# Fitting an antibody to Pcc1

The surface this antibody covers is a set of helices with an adjoining, largely acidic loop. It belongs to the target, the Pcc1 subunit of the KEOPS complex from Sulfuracidifex metallicus.

Target sequence: MNAKVNVKLSNIEGKNAELLYGAIRQEEIDKDLVTLELEGNSLSIKICACSYTKTRAILNSYILWLYTILQSLEEVEKNDREITP

Starting antibody Fv: VH: EVQLQESGPSLVKPSQTLSLTCSVTGDSITSGAWSWIRKFPGNKLEYMGYISGAGYTNYHPSLKSRISITRDTSKNQHYLQLSSVTTEDTATYYCANLFLRYWGEGTLVTVSA VL: DIVLTQSPATLSVTPGDSVSLSCRASQSIDENLHWYQQKSHESPRLLIKYADTLESGIPSRFSGSGSGTDFTLSINSVETEDFGMYFCQQNYTLPPTFGGGTKLEIK

A model of the two together, with the target as the first chain:
């Protein structure tokens, strides 16, 4: 009946896990379909939708935005190290 | 419920900098990411970029040389600046959340001499 | 950038008619296609997410279908409050892009 996917991002540096959680929880999909959990330095995404196609679409959306945010954080950290005396 | 409201001047002269404020209520801007979108005359919508809760930004490549998105966490606001404007920047400007679910009311900015 | 082409540009109907609006993507975007309504002097309102999932608070006369490149928004028995602009939007790849819109107007 339902497709189930569980993704866990571990060892997220500093307070970045909280920032990622805050960004993606704005989607506000029904909690029966998506559960987001933040535990320390780990972010978990649990998706349980009525079809594999919808589950994949939801997952891809979250991964796209998470990847984009993580890349933005990495670029700023590189620039800060070069500037900081 | 998250609510967003744009504010700023409705008329800007060519070559000047367009500056807009997005005021967010119902959530802290540090716990999300926030987008700017504009709608041109003729109903074309363009995604401009975002700022994360930590202050990191990502911009549409065509705007990268002219756009700046910043924030003030104490006021729970984020800001759009677009430099060197022309009449082609005349549009209704919206702020929204990252997933484009919650939108502000929009503000029309006309670029005219 | 992924181009979304909406047709028709304008659709003139009488309240009570049922209609379908088309959105075609320049490449496959799976089900990462969303529909918005925008009435005069209002902000965009999310109707359908992920091609076929109705947003909370949206009347059941709205429905969506499609996958890959061809997507349809359907309105069963148009009401007077439904007239306005309809946009499709993708976030399969960045930057997010929008279709050119379909104007739904009274005949």
């Amino acid at each position: 009946m339902n497709a189930k996917v569980n993704v866990k991002l571990s060892n997220i540096e500093g307070k970045n896990a909280e920032l990622l959680y805050g960004a993606i929880r704005q989607e506000e999909i029904d909690k029966d379909l998506v559960t987001l959990e933040l535990e320390g330095n780990s972010l978990s995404i649990k998706i349980c939708a009525c079809s594999y196609t919808k589950t994949r679409a939801i997952l891809n959306s979250y991964i796209l935005w998470l990847y984009t945010i993580l890349q933005s954080l990495e670029e700023v950290e590189k620039n800060d190290r070069e500037i900081t005396p | 419920e998250v609510q967003l409201q744009e504010s700023g001047p409705s008329l800007v002269k060519p070559s000047q900098t367009l500056s807009l404020t997005c005021s967010v209520t119902g959530d802290s801007i540090t716990s999300g990411a926030w987008s700017w979108i504009r709608k041109f005359p003729g109903n074309k919508l363009e995604y401009m970029g975002y700022i994360s809760g930590a202050g990191y930004t990502n911009y549409h490549p065509s705007l990268k040389s002219r756009i700046s998105i910043t924030r003030d966490t104490s006021k729970n606001q984020h800001y759009l600046q677009l430099s060197s404007v022309t009449t082609e920047d005349t549009a209704t400007y919206y702020c929204a959340n990252l997933f484009l679910r919650y939108w502000g009311e929009g503000t029309l900015v006309t670029v005219s001499a | 950038d992924i181009v979304l082409t909406q047709s028709p540009a304008t659709l003139s109907v009488t309240p009570g008619d049922s209609v379908s609006l088309s959105c075609r993507a320049s490449q496959s975007i799976d089900e990462n296609l969303h529909w918005y309504q925008q009435k005069s002097h209002e902000s965009p309102r999310l109707l359908i997410k992920y091609a076929d999932t109705l947003e909370s608070g949206i009347p059941s006369r709205f429905s969506g279908s499609g996958s890959g490149t061809d997507f349809t928004l359907s309105i069963n028995s148009v009401e007077t409050e439904d007239f306005g602009m309809y946009f499709c939007q993708q976030n399969y790849t960045l930057p997010p892009t929008f279709g050119g819109g379909t104007k739904l107007e009274i005949k």

Every structure and outcome here is computed, with nothing measured in a laboratory. Residues are numbered sequentially along each chain, not by an antibody scheme. Each round is compared with the baseline, the best design so far.

## Round 1

Heavy-chain A54 rests against target L19, and light-chain L94 against target L64, W65 and T68. Is heavy-chain A54->G / light-chain L94->P expected to improve, impair or maintain binding?

Result: It is predicted to impair binding, so the baseline stands. No reliable bound arrangement emerges. Lost nonpolar contact or altered loop flexibility could be responsible, but neither swap can be singled out.

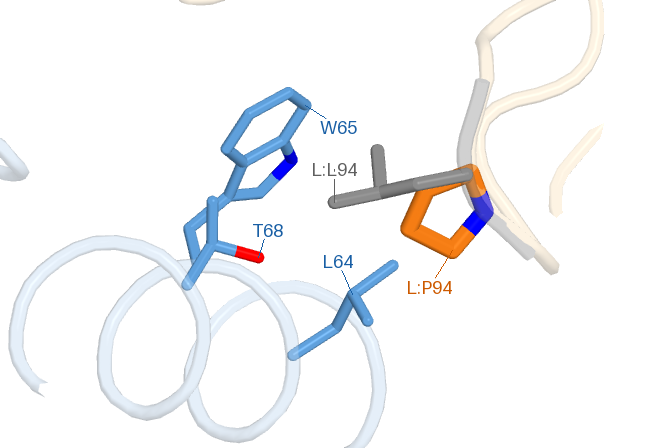
Light-chain L94->P, with the old side chain gray, the new one orange, and target L64, W65 and T68 blue. Dashes in these pictures mark polar contacts in a single prediction; the discussion ignores those that don't recur across predictions.

## Round 2

Light-chain D30 forms a salt bridge with target R56, and light-chain T53 hydrogen-bonds to target K54. How does D30->S / T53->S affect complex formation?

Result: Complex formation is predicted to be unaffected, and neither swap is kept. S30 has no stable partner and S53 only grazes target K54, suggesting that these polar links are dispensable.

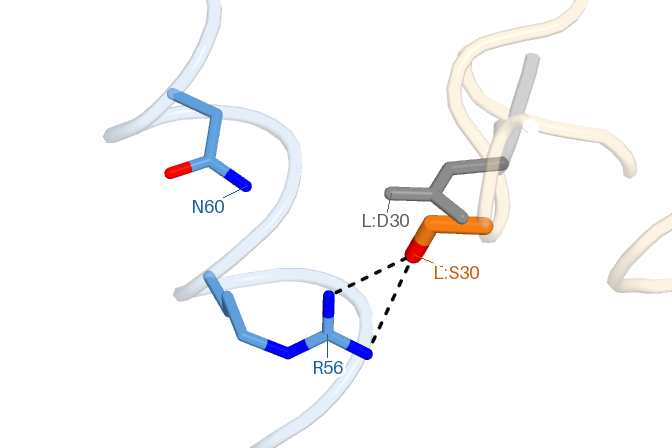
Light-chain D30->S beside target R56 and N60.

## Round 3

Heavy-chain T57, in CDR-H2, just brushes target S72. How would you characterise the effect of T57->I?

Result: Neutral, with modelled binding unaltered and the baseline unchanged. The I57 backbone hydrogen-bonds to target S72, which requires no particular side chain. Contacts also appear elsewhere, without evident benefit.

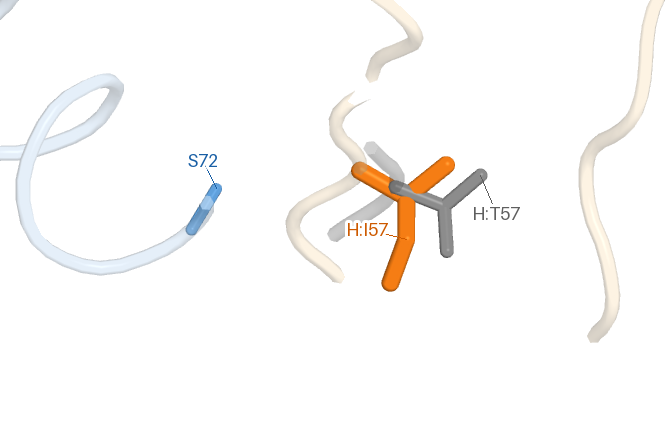
Heavy-chain T57->I beside target S72.

## Round 4

Heavy-chain N97, in CDR-H3, lies against target Q26. Would N97->Y hurt the antibody's modelled grip?

Result: Yes, it is predicted to weaken binding, so asparagine stays. The variant cannot be placed confidently on the target, perhaps because the ring is too bulky beside the target's loop.

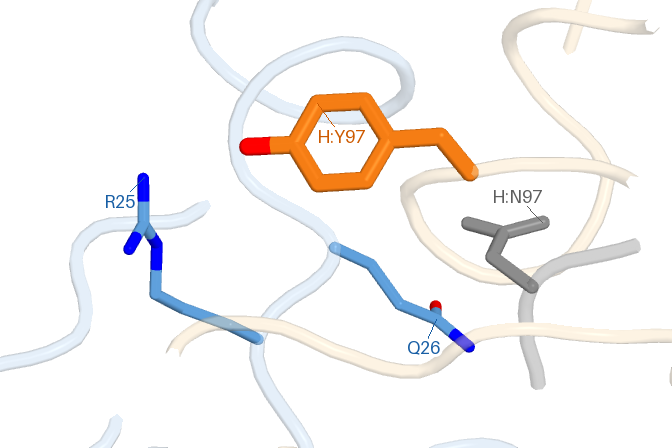
Heavy-chain N97->Y beside target R25 and Q26.

## Round 5

Light-chain K49, a framework residue, skims target E28 and I29. Is K49->R expected to increase affinity?

Result: No change is expected, and lysine remains. Arginine forms a salt bridge with target E27 and leans on target I29, but lysine may already supply enough positive charge near this acidic loop.

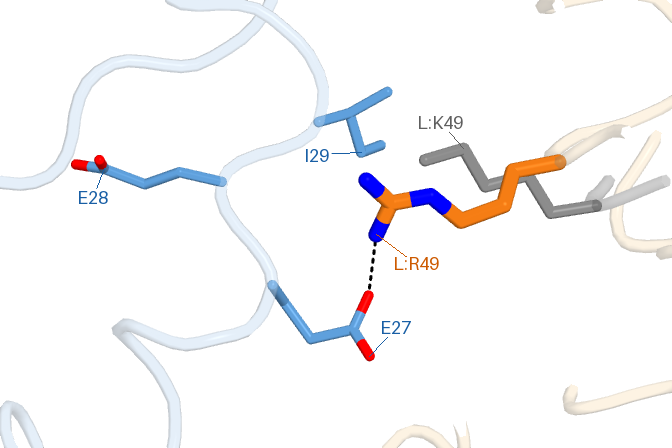
Light-chain K49->R beside target E27, E28 and I29.

## Round 6

Heavy-chain S31 hydrogen-bonds to target R25, while heavy-chain N58 grazes target T68 and S72. Is S31->N / N58->Y expected to improve, impair or maintain binding?

Result: It is predicted to improve binding, and both swaps enter the baseline. N31 lies against target R25, while Y58 only brushes target T68. Heavy-chain G32 and A33 gain backbone hydrogen bonds to target G22 and A23, although heavy-chain D27 loses its salt bridge to target R25. Closer seating of CDR-H1 may explain the gain, but neither swap is tested alone.

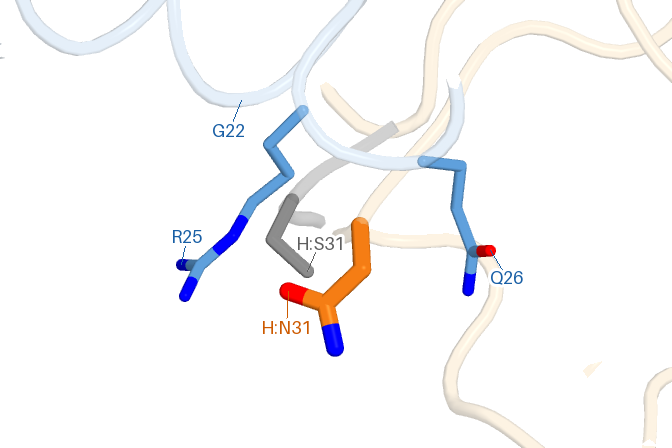
Heavy-chain S31->N beside target G22, R25 and Q26.

## Round 7

Light-chain E31 touches and hydrogen-bonds to target T53 and forms a salt bridge with target K54. What does E31->Q do to complex formation?

Result: It is predicted to leave complex formation unaffected, and is set aside. Glutamine still touches target T53 and bonds to the backbone of target K54, possibly compensating for the lost charge.

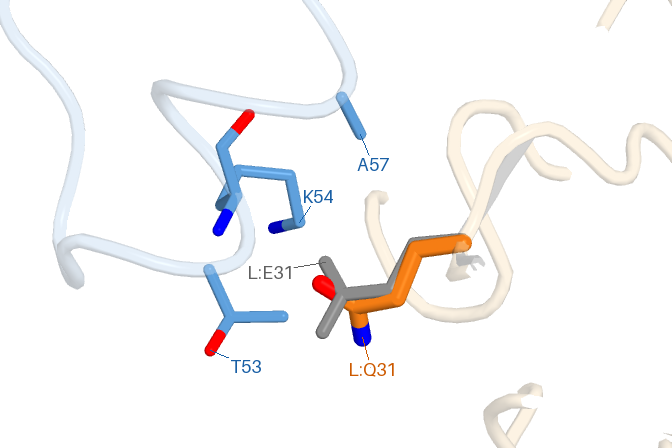
Light-chain E31->Q beside target T53, K54 and A57.

## Round 8

Light-chain Y50, in CDR-L2, spans target K54, A57, I58 and S61, hydrogen-bonding to K54 and S61. How would you characterise Y50->I?

Result: Unfavourable, as predicted binding suffers, and tyrosine is retained. Isoleucine touches target I29 and K54 and keeps its backbone bond to K54, but loses A57, I58 and S61. It probably lacks the reach and hydroxyl that suit this helix.

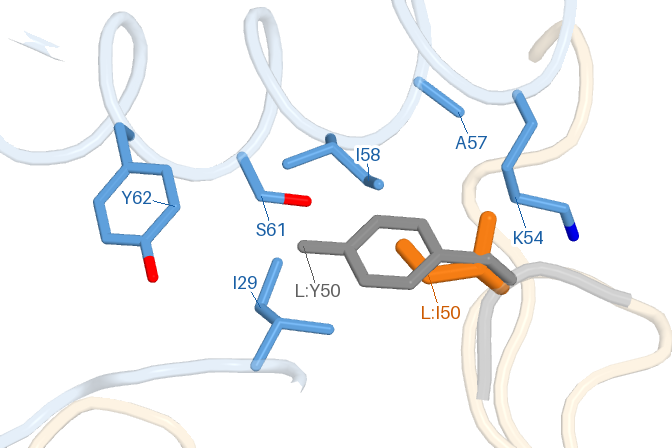
Light-chain Y50->I among target I29, K54, A57, I58, S61 and Y62.

## Round 9

Light-chain N91, in CDR-L3, makes only glancing contact with target S61, L64 and W65. Would N91->D hurt the antibody's modelled grip?

Result: No, it is predicted to improve it, and D91 joins the baseline. Aspartate hydrogen-bonds to target S61, plausibly because a carboxylate is a stronger acceptor for the serine hydroxyl than a similarly sized amide.

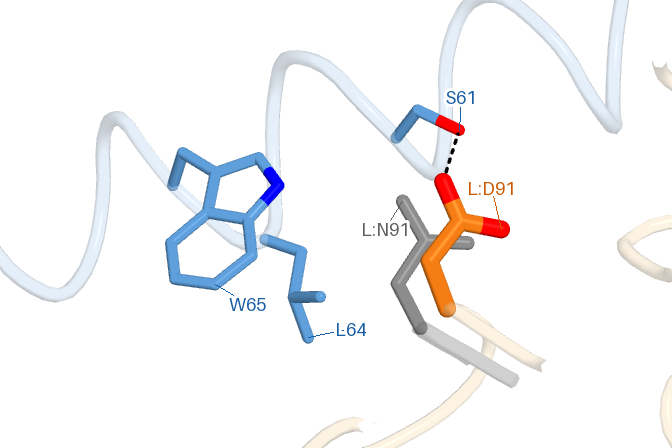
Light-chain N91->D beside target S61, L64 and W65.

## Round 10

Light-chain L94 now rests on target L64 and W65. Is L94->F expected to increase affinity?

Result: Yes, an increase is expected, and F94 is carried forward. Its ring covers target W65 and T68, while heavy-chain A33 and Y58 gain contact with target A23 and Q71, respectively. A broad aromatic group probably fills this patch better than leucine, consistent with the setback involving the smaller proline in round 1.

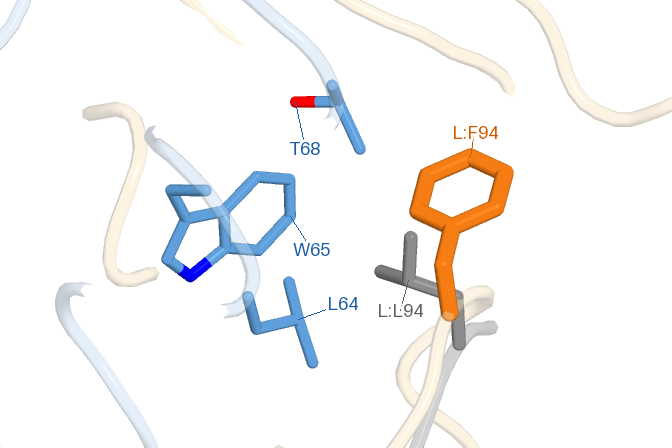
Light-chain L94->F beside target L64, W65 and T68.

## Round 11

Light-chain N32, in CDR-L1, hydrogen-bonds to target N60, S61 and the backbone of A57. Is N32->H expected to improve, impair or maintain binding?

Result: It is predicted to impair binding severely, and is rejected. Histidine touches the same residues but hydrogen-bonds only to target S61. Its ring apparently cannot reproduce the compact amide's bonding geometry. Heavy-chain Y47 and Y50 also lose their packing against target W65.

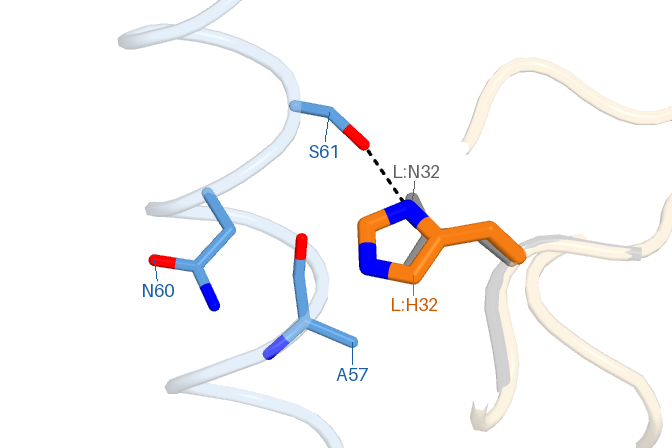
Light-chain N32->H beside target A57, N60 and S61.

## Round 12

Light-chain T93, in CDR-L3, scarcely reaches target L64. How does T93->G affect complex formation?

Result: No effect is predicted, so the baseline holds. Glycine makes similarly faint contact, suggesting that the threonine side chain contributes little.

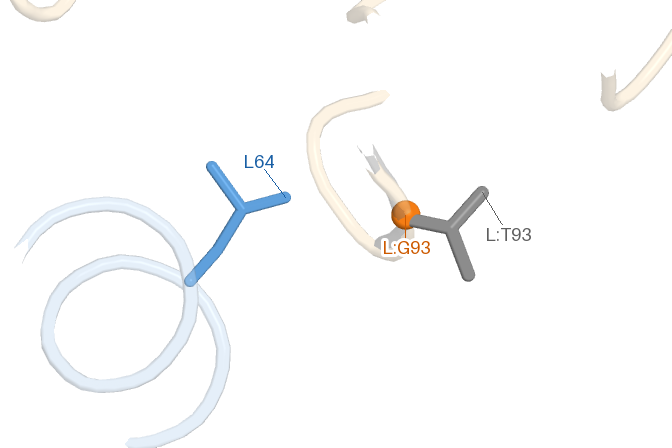
Light-chain T93->G beside target L64.

## Round 13

Heavy-chain S52 skims target A23, and light-chain E55 has no lasting target contact. How would you characterise heavy-chain S52->T / light-chain E55->A?

Result: Neutral, with computed binding unaltered and neither swap retained. T52 settles against target A23, while A55 remains unengaged. Losses elsewhere, including light-chain hydrogen bonds to target N60, may offset the added packing.

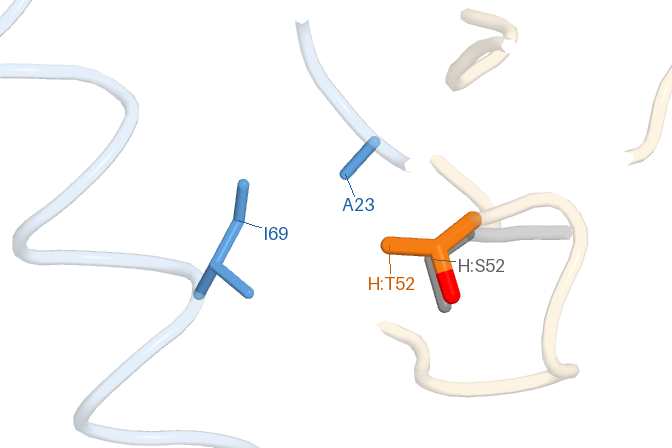
Heavy-chain S52->T beside target A23 and I69.

## Round 14

Heavy-chain N31 lies against target R25, and heavy-chain G32 bonds backbone to backbone with target G22. Would N31->W / G32->I hurt the antibody's modelled grip?

Result: Yes, predicted binding weakens greatly, and both swaps are dropped. W31 meets target E18, G22 and the A23 backbone, while I32 touches target Q26. The backbone bonds from heavy-chain positions 32 and 33 disappear. Added bulk probably displaces CDR-H1, though each swap's share is unknown.

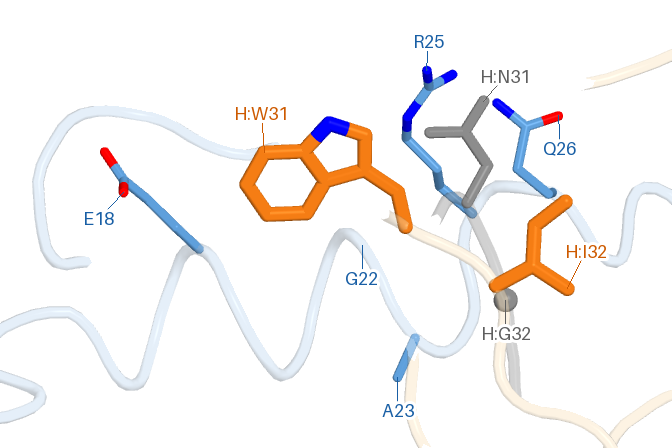
Heavy-chain N31->W / G32->I beside target E18, G22, A23, R25 and Q26.

## Round 15

Heavy-chain L98, in CDR-H3, presses against target E27 and W65, and its backbone hydrogen-bonds to E27. Is L98->P expected to increase affinity?

Result: No, a large decrease is expected, and leucine stays. Proline touches target W65 and bonds to it through the backbone, but loses target E27. Its rigid ring and missing backbone NH plausibly disrupt the loop's fit.

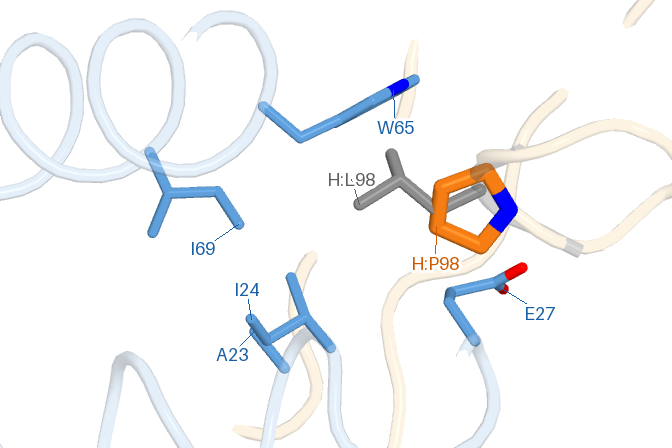
Heavy-chain L98->P among target A23, I24, E27, W65 and I69.

## Round 16

Light-chain T93 still just brushes target L64. Is T93->Y expected to improve, impair or maintain binding?

Result: It is predicted to maintain binding, leaving the baseline in place. Tyrosine also only grazes target L64. With glycine similarly tolerated, side-chain size seems unimportant here.

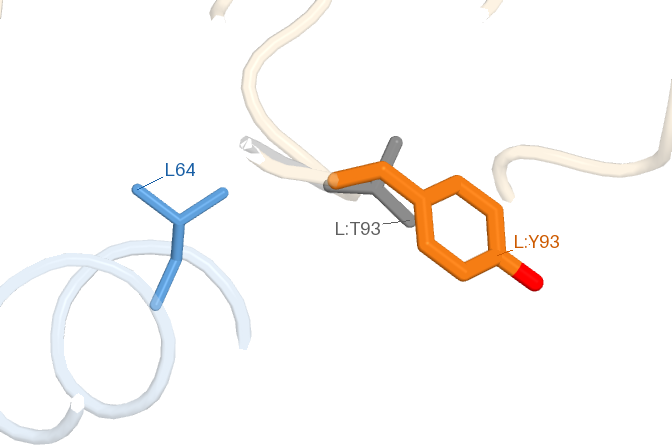
Light-chain T93->Y beside target L64.

## What the target wants

The best design combines heavy-chain S31->N / N58->Y with light-chain N91->D / L94->F. Its predicted binding is far better than the starting antibody's, with moderate confidence in the modelled interface.

Final sequence: VH: EVQLQESGPSLVKPSQTLSLTCSVTGDSITNGAWSWIRKFPGNKLEYMGYISGAGYTYYHPSLKSRISITRDTSKNQHYLQLSSVTTEDTATYYCANLFLRYWGEGTLVTVSA VL: DIVLTQSPATLSVTPGDSVSLSCRASQSIDENLHWYQQKSHESPRLLIKYADTLESGIPSRFSGSGSGTDFTLSINSVETEDFGMYFCQQDYTFPPTFGGGTKLEIK

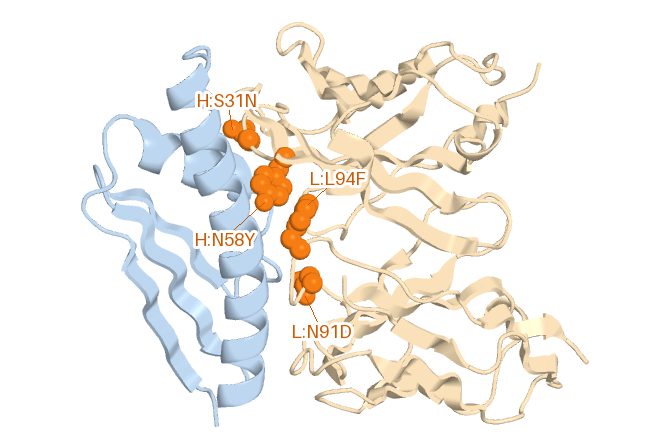
The final complex, with the target pale blue, the antibody pale orange and the changed side chains as orange spheres.

Around target W65 and T68, the predictions favour aromatic and other nonpolar side chains: light-chain F94, alongside heavy-chain Y50, L98 and F99. Along target A57 to S61, they favour well-placed hydrogen bonding from the light chain, with a compact amide at 32, tyrosine at 50 and aspartate at 91. Near target G22 and A23, they favour close backbone pairing by the small heavy-chain G32 and A33, which appears when heavy-chain N31 and Y58 arrive together.

The predictions argue against bulk at heavy-chain 31 and 32 together, tyrosine at heavy-chain 97, proline at heavy-chain 98, histidine at light-chain 32, isoleucine at light-chain 50, and heavy-chain G54 combined with light-chain P94. Light-chain 93 and the light-chain salt bridges tested appear forgiving. Overall, the predictions favour a binder that covers target W65, supplies hydrogen-bond partners for target S61 and keeps its heavy-chain loops close enough to bond through their backbones.